Designing a nanobody against an orphan protein from Pseudoalteromonas tunicata

On this largely helical site of an orphan protein from Pseudoalteromonas tunicata, greasy and aromatic side chains lie among glutamates, lysines and histidines. A binder has to cover the nonpolar ones without stranding the polar ones away from water. All structures and outcomes here are computed, and none has been tested by experiment.

Target sequence: MSQAEQKLSEITQDKSCDASYQCRVLAIGEKACGGASEYLIFSSKNTSTEHAEHLASEITSFEQIYNKQNQALATCQHLLPPQTLCINSSCQEYKLIKP

Starting nanobody: EVQLQASGGGFVQPGGSLRLSCAASGSTSSINVVGWFRQAPGKEREFVSAIGVRATTRSYYADSVKGRFTISRDNSKNTVYLQMNSLRAEDTATYYCAPISANSNGWDYDYWGQGTQVTVSS

In silico complex, binder last:
């Protein structure tokens, strides 16, 4: 786990929120065939969005470099970004239940 | 907008050393990673090394230069350095620096300047 990954985890631990607009989804990394390696839900209430985005961007840039340098092969199953809402004062993943 | 300017190239004998500089100017707040690339005549541009310049100081090297080249930064001068040691003839190329981001791969060098020539010859 890189320093950026550890720091991103630390600053995004606090999921507390007052409203759903504070709940954000952050794309992290890049698979060899494109698309994010992971998605992270975070709250902008007590966490700098700019700081979280810079850490995610660094992780993504180095994965892009690694994939190009190593000709990494991966299945092209792209992760879908989760939906997030403020539920019980915490940013949570919300799965669409609408039929 | 940001401008990255590479400098410090020259003529050197095999086994010699050079230090390249990549000076950033303009709107540098959006740069998270800076990469060094090189292109020899008749060959495609190839990745050399990269360093984080904002969130952390993580670095990465192409296998062909690992152990011989060291990338570093001086954020007070908005400058990234590439210390090249134990130079070989195959290191002869024009060296470029460019930002690497999720929205830009840095592989389109037409807009980032002419680079700096490194020639390694006996």
């Amino acid at each position: 786990m890189s320093q950026a990954e550890q720091k991103l985890s630390e600053i995004t631990q606090d999921k507390s929120c007052d409203a759903s607009y504070q709940c954000r989804v952050l794309a992290i990394g890049e698979k060899a065939c494109g698309g994010a390696s992971e998605y992270l839900i975070f709250s902008s209430k007590n966490t700098s969005t700019e700081h979280a985005e810079h850490l995610a961007s660094e992780i993504t840039s180095f994965e892009q470099i690694y994939n190009k340098q190593n000709q990494a092969l991966a299945t092209c199953q792209h992760l879908l970004p989760p939906q997030t809402l403020c539920i019980n004062s915490s940013c949570q993943e919300y799965k669409l239940i609408k039929p | 907008e940001v401008q990255l300017q590479a400098s410090g190239g020259g003529f050197v004998q095999p086994g010699g050393s050079l230090r390249l500089s990549c000076a950033a100017s303009g709107s540098t707040s959006s740069i998270n990673v800076v990469g060094w690339f090189r292109q020899a005549p008749g060959k495609e541009r190839e990745f050399v090394s990269a360093i984080g310049v904002r969130a952390t100081t993580r670095s990465y090297y192409a296998d062909s230069v690992k152990g011989r080249f060291t990338i570093s930064r001086d954020n007070s001068k908005n400058t990234v350095y590439l210390q090249m040691n134990s130079l070989r003839a195959e290191d002869t190329a024009t060296y470029y620096c460019a930002p690497i981001s999720a929205n830009s791969n840095g592989w389109d060098y037409d807009y980032w300047g002419q680079g700096t020539q490194v020639t390694v010859s006996s």

Numbering runs sequentially along each chain, not by an antibody scheme. Every edit is to the binder, and each design is built from and compared with the best design so far.

1. S29→L and G52→Y replace CDR1 and CDR2 residues that graze the target, the first at H54, the second at E58 and F62. Is predicted binding tighter, looser or the same? Far looser. No reliable pose emerges. A ring at 52 may not fit the starting arrangement, though either edit could be responsible.

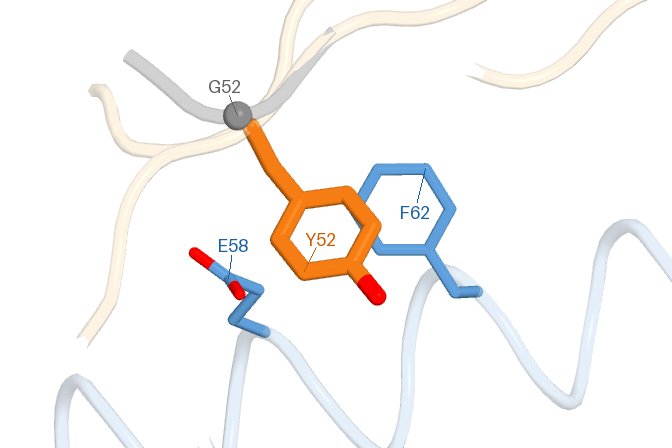
G52→Y laid onto the earlier pose near target E58 and F62, with the old side chain gray, the new orange and target residues blue. Each close-up shows one of several predicted models, with close polar atoms joined by dashes; the description keeps to bonds found in a majority of the models.

2. I51→F changes a residue that skims target F62, and T56→Q one that lies against target Q3, A4 and E58, hydrogen-bonding to the last. What do they do to predicted affinity? They lower it. F51 still skims F62, but Q56 keeps only A4. Losing threonine's contacts with little in exchange may be the cost, although neither edit is isolated.

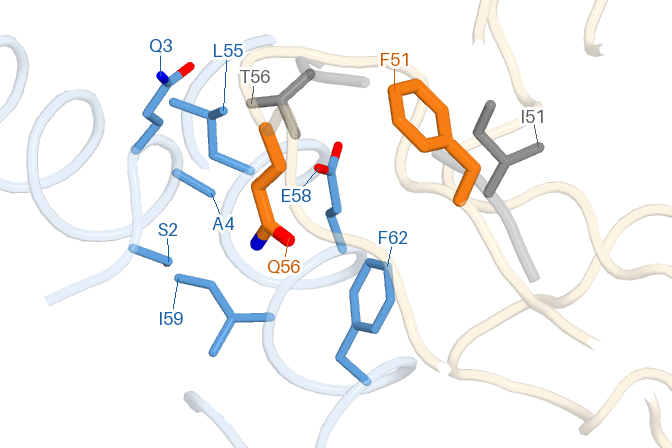
T56→Q and I51→F near target Q3, A4, E58 and F62.

3. G52→W enlarges the glycine beside target E58 and F62, and A55→L the alanine against target H54 and L55. Would the modelled binder hold more firmly? No, about as firmly as before. The pose changes: W52 meets target I59 and F62, while the new leucine touches target L55 and pairs backbones with target Q6 and L8. The added bulk seems to be accommodated by repositioning.

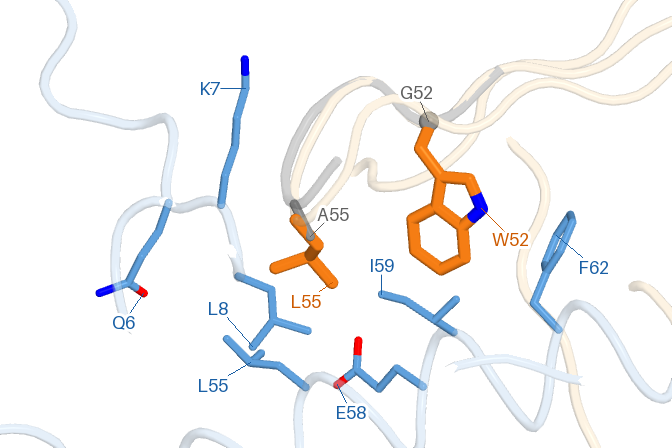
A55→L and G52→W, with the old binder laid onto the new pose, near target Q6, L8, L55, I59 and F62.

4. N105→L replaces a CDR3 residue that brushes target K68. What is the predicted outcome? No meaningful shift. L105 finds no lasting partner, so its greasy surface probably adds nothing.

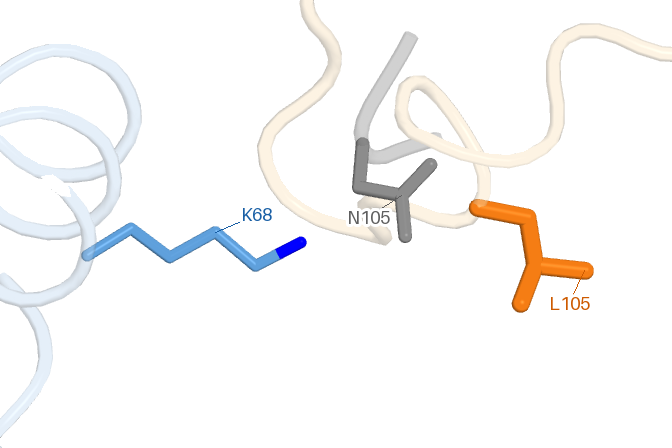
N105→L near target K68.

5. R58→Y replaces a CDR2 arginine resting on target F62. Is it harmful or helpful to the modelled complex? Harmful. Y58 keeps F62 and reaches target S2, but binder N32 loses its hydrogen bond to target H54. Arginine's charge or shape may supply something the ring cannot.

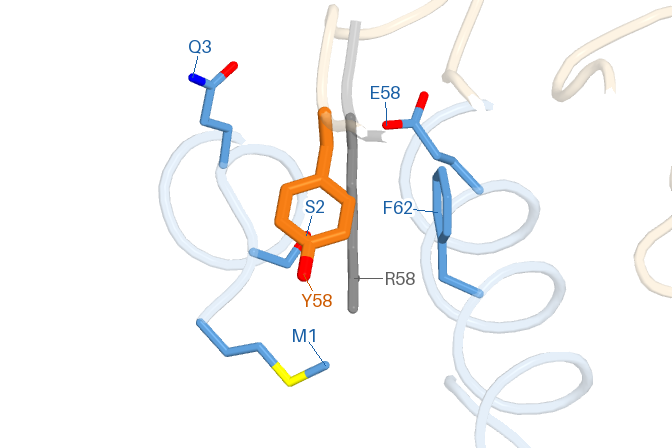
R58→Y near target S2, E58 and F62.

6. I51→R alters a marginal neighbor of target F62. I100→M alters a CDR3 residue that contacts target S61 and I65, its backbone hydrogen-bonded to S61. Is this design predicted to at least match the best design so far? No, it falls far short. It has no dependable pose. A charge at the usually inward-facing position 51 could unsettle CDR2, or methionine could fit poorly.

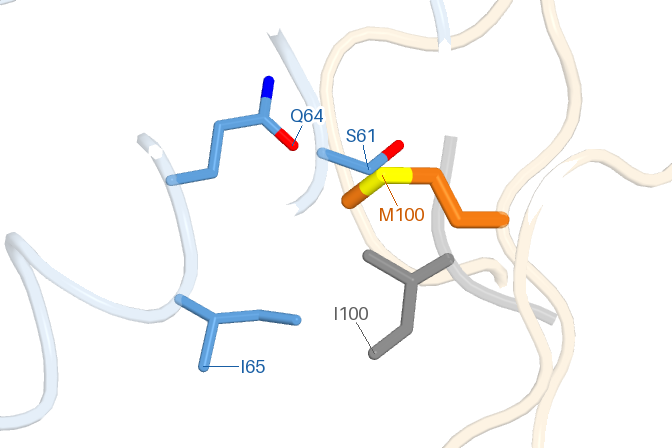
I100→M laid onto the earlier pose near target S61, Q64 and I65.

7. I51→Y and G52→D change residues that lightly touch target F62, with G52 also near target E58. Is binding expected to tighten, loosen or hold? It loosens greatly. No trustworthy complex forms. Aspartate may repel E58, though the tyrosine could also be disruptive.

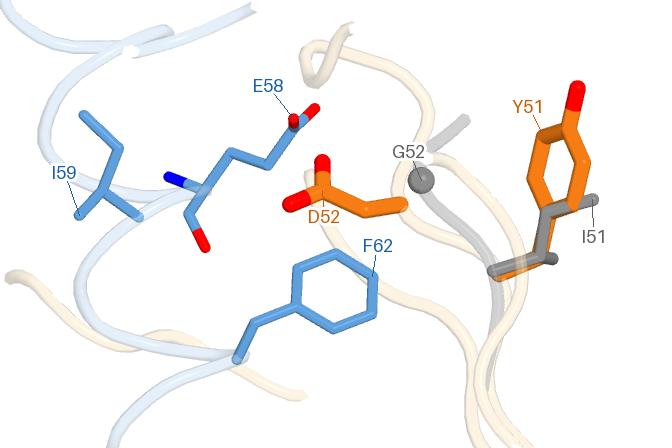
G52→D and I51→Y laid onto the earlier pose near target E58, I59 and F62.

8. A102→Y replaces a CDR3 alanine nestled against target T60. What happens to computed affinity? It drops sharply. The binder cannot be placed with confidence, which suggests that the space is too tight for an aromatic ring.

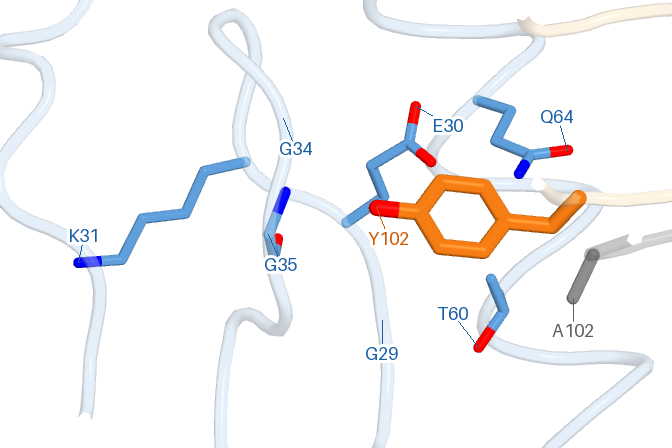
A102→Y laid onto the earlier pose near target E30, G34, T60 and Q64.

9. A55→D puts an acid where alanine meets target H54 and L55. Would the predicted grip be firmer? Yes, and the edit is carried forward. D55 keeps target L55 and gains a backbone hydrogen bond to target K7. That bond may help, but the contacts explain the gain poorly: D55 sits near the like-charged target E58, and binder N32 and I100 lose hydrogen bonds to target H54 and S61.

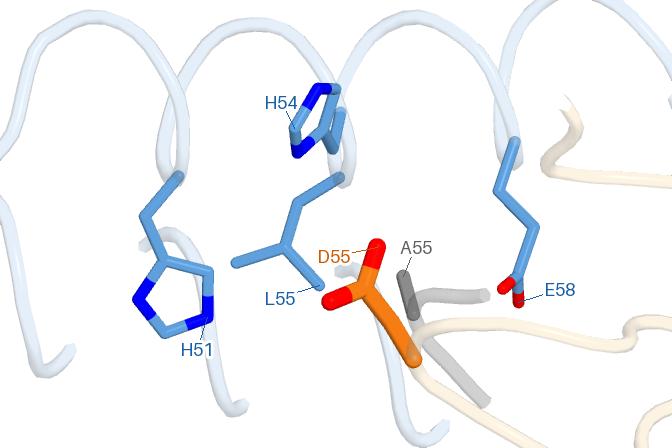
A55→D near target H51, H54, L55 and E58.

10. T56→F replaces the threonine that contacts target Q3 and A4 and hydrogen-bonds to target E58. T57→D changes a residue just reaching Q3. What is the computed result? An improvement, and both edits are kept. F56 spreads across target Q3, A4, K7 and L55, while D57 has no steady partner. Binder D55 loses its K7 bond but escapes E58, and binder I100 regains its bond to target S61. Burying the ring plausibly outweighs the lost bonds, though D57 may contribute.

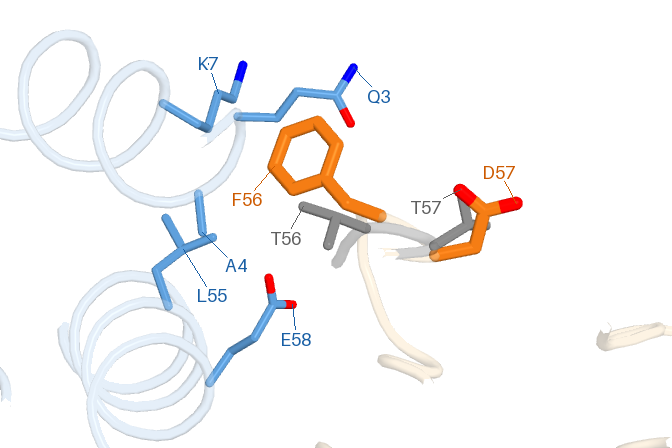
T56→F and T57→D near target Q3, A4, K7, L55 and E58.

11. A102→P replaces an alanine that now touches target S57 and T60 and makes a backbone hydrogen bond to target Q64. Does it help or harm the predicted complex? Neither, so alanine stays. Proline keeps S57 and T60 without the bond, suggesting that compactness matters more here.

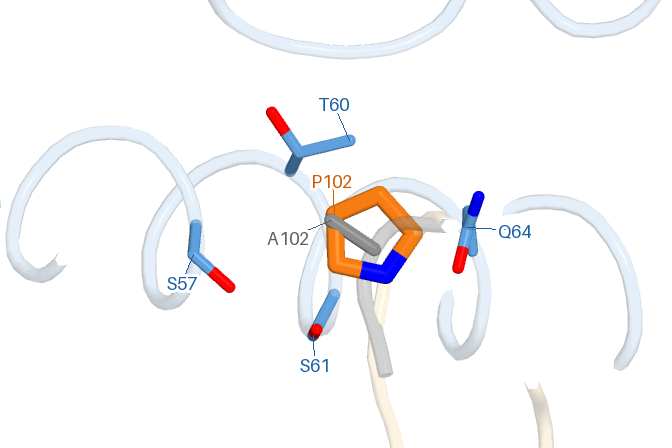
A102→P near target S57, T60, S61 and Q64.

12. D55→A removes an aspartate now hydrogen-bonded to target H51, and W107→Y shrinks a CDR3 ring lying against target K68. Does predicted binding keep up with the best design so far? No, it falls far behind. Y107 retains K68 and hydrogen-bonds to target Q69. A55 meets target A4 and E58, while binder F56 loses target A4, K7 and L55. Aspartate may help position F56, but the edits are not separated.

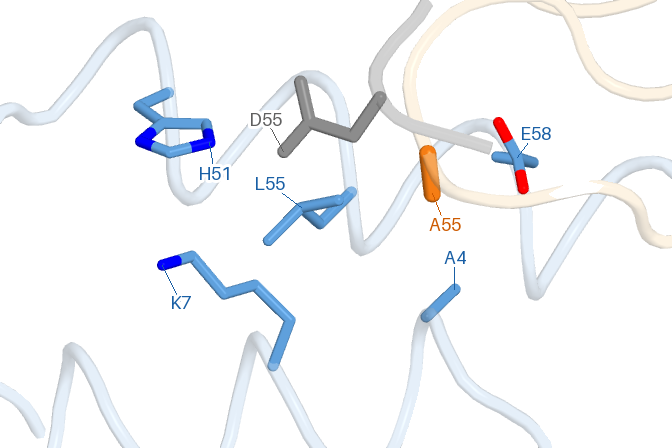
D55→A near target A4, K7, H51, L55 and E58.

13. N32→D charges a CDR1 residue that touches target H54 and hydrogen-bonds to target S57. Is modelled binding tighter, looser or unchanged? Looser. D32 hydrogen-bonds to both, yet binder I100 loses its bond to target S61. Repulsion from nearby target E58 is a possible cause.

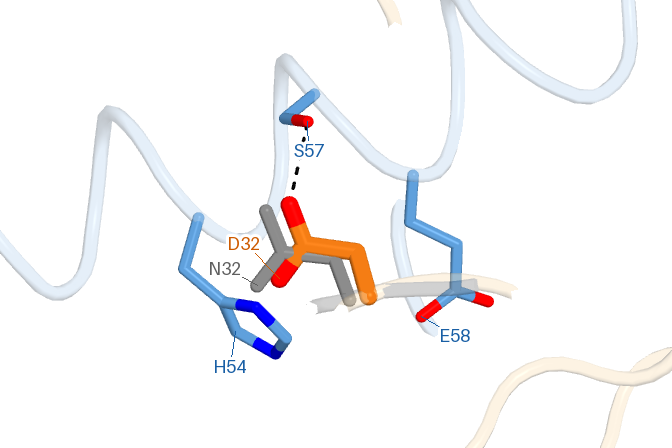
N32→D near target H54, S57 and E58.

14. N32→Y replaces that same partner of target H54 and S57, and F56→S removes the ring covering target Q3, A4, K7 and L55. What does this do to expected affinity? It lowers it greatly. Y32 bonds to H54 but loses S57, and S56 offers only a hydrogen bond to target E58. Uncovering the patch probably hurts, though Y32 may share the blame.

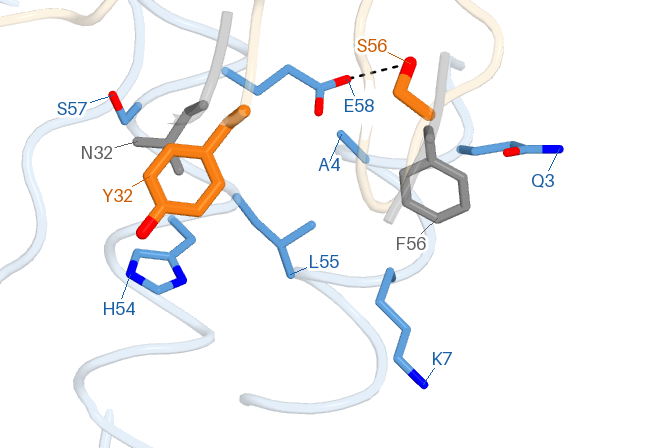
F56→S and N32→Y near target A4, K7, H54, L55, S57 and E58.

15. R58→K swaps the arginine on target F62 for another cation. Would the modelled hold be firmer? No, much weaker. No convincing pose remains. Since tyrosine also falls short, the position may need the combination of flat surface and charge that arginine offers.

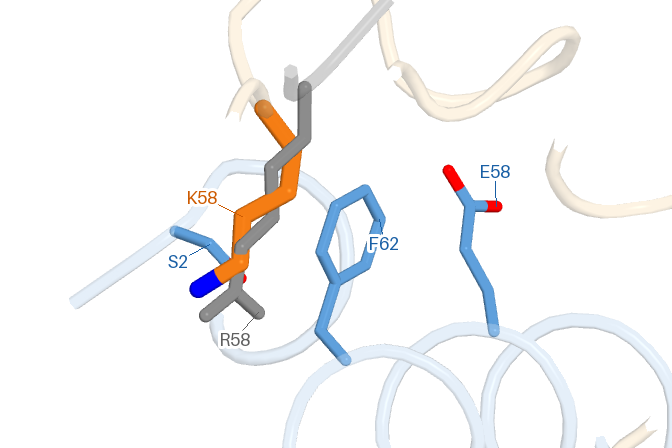
R58→K near target S2, E58 and F62.

16. I51→T and S104→A trim residues in faint contact with target F62 and Q64, respectively. How does predicted binding respond? With a large reduction. There is no secure pose, and such faint contacts do not explain why. Every design altering I51 fares worse, hinting at a structural role, but each carries a second edit.

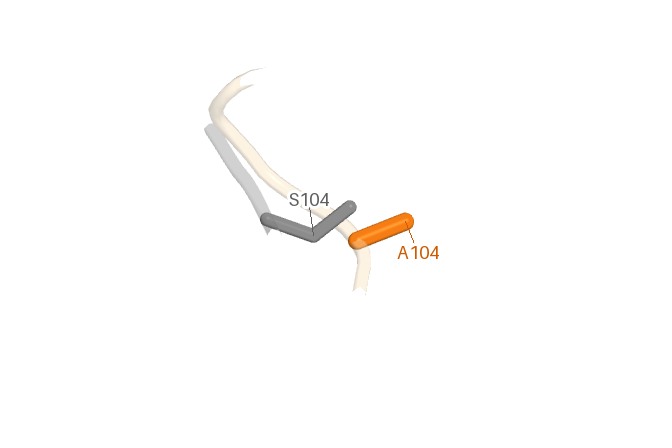
S104→A, with no target residue close enough to be drawn.

17. F56→L changes the ring over target Q3, A4, K7 and L55, and I100→H the residue against target I65 whose backbone bonds to target S61. Are they helpful or harmful to the computed complex? Harmful. L56 trades Q3 and K7 for target E58 and I59. H100 engages target S61, Q64 and I65, but binder V33 loses E58 and S61. Either edit may shift the binder out of a closer fit.

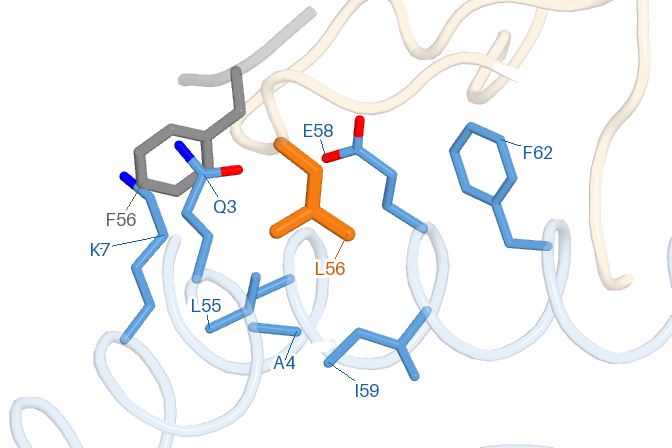
F56→L near target Q3, A4, K7, L55, E58 and I59.

18. S59→K and N105→R add positive charges where serine skims target F62 and asparagine brushes target Q64 and K68. Does this design reach the predicted standard of the best design so far? Yes, it surpasses it, and both edits are kept. K59 still only skims F62, while R105 lightly reaches target E30, G34, G35 and Q64. Attraction to E30 may help, but the contacts are too slight to settle the cause or credit either edit.

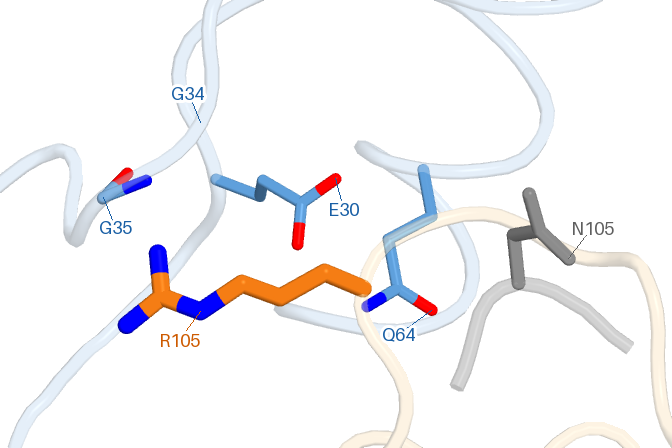
N105→R, with the old binder laid onto the new pose, near target E30, G34, G35 and Q64.

Design 18 is the best overall, carrying A55→D, T56→F, T57→D, S59→K and N105→R. Its interface is modelled with confidence, and it is predicted to bind far better than the start.

Final sequence: EVQLQASGGGFVQPGGSLRLSCAASGSTSSINVVGWFRQAPGKEREFVSAIGVRDFDRKYYADSVKGRFTISRDNSKNTVYLQMNSLRAEDTATYYCAPISANSRGWDYDYWGQGTQVTVSS

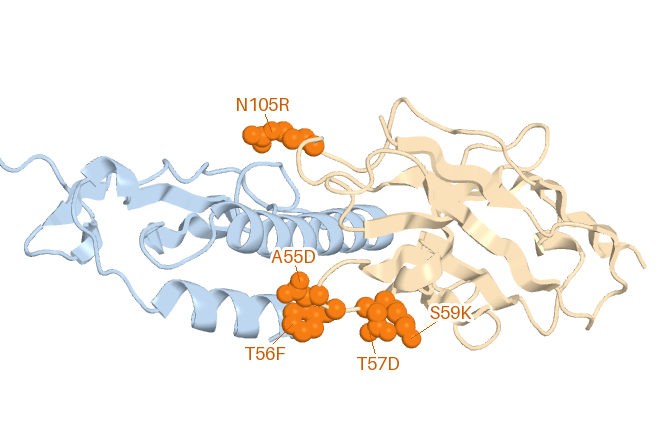
The whole final complex, with the target pale blue, the binder pale orange and side chains that differ from the start as orange spheres.

The predictions favor a binder that covers target F62, I65 and their neighbors with nonpolar and aromatic side chains. Binder V33, F47, Y60, I100 and W107 do this, though none is tested alone. In CDR2 they favor arginine at 58 against target F62, aspartate at 55 near target H51 and, on evidence from paired edits, phenylalanine at 56 across target Q3, A4, K7 and L55. They also prefer neutral asparagine at binder position 32, compact alanine or proline at 102, and lysine at 59 together with arginine at 105.

They disfavor aspartate at 32, a large ring at 102, and lysine or tyrosine at 58. Binder I51 and G52 look safest left alone, since designs that change them either lose predicted affinity or adopt another pose.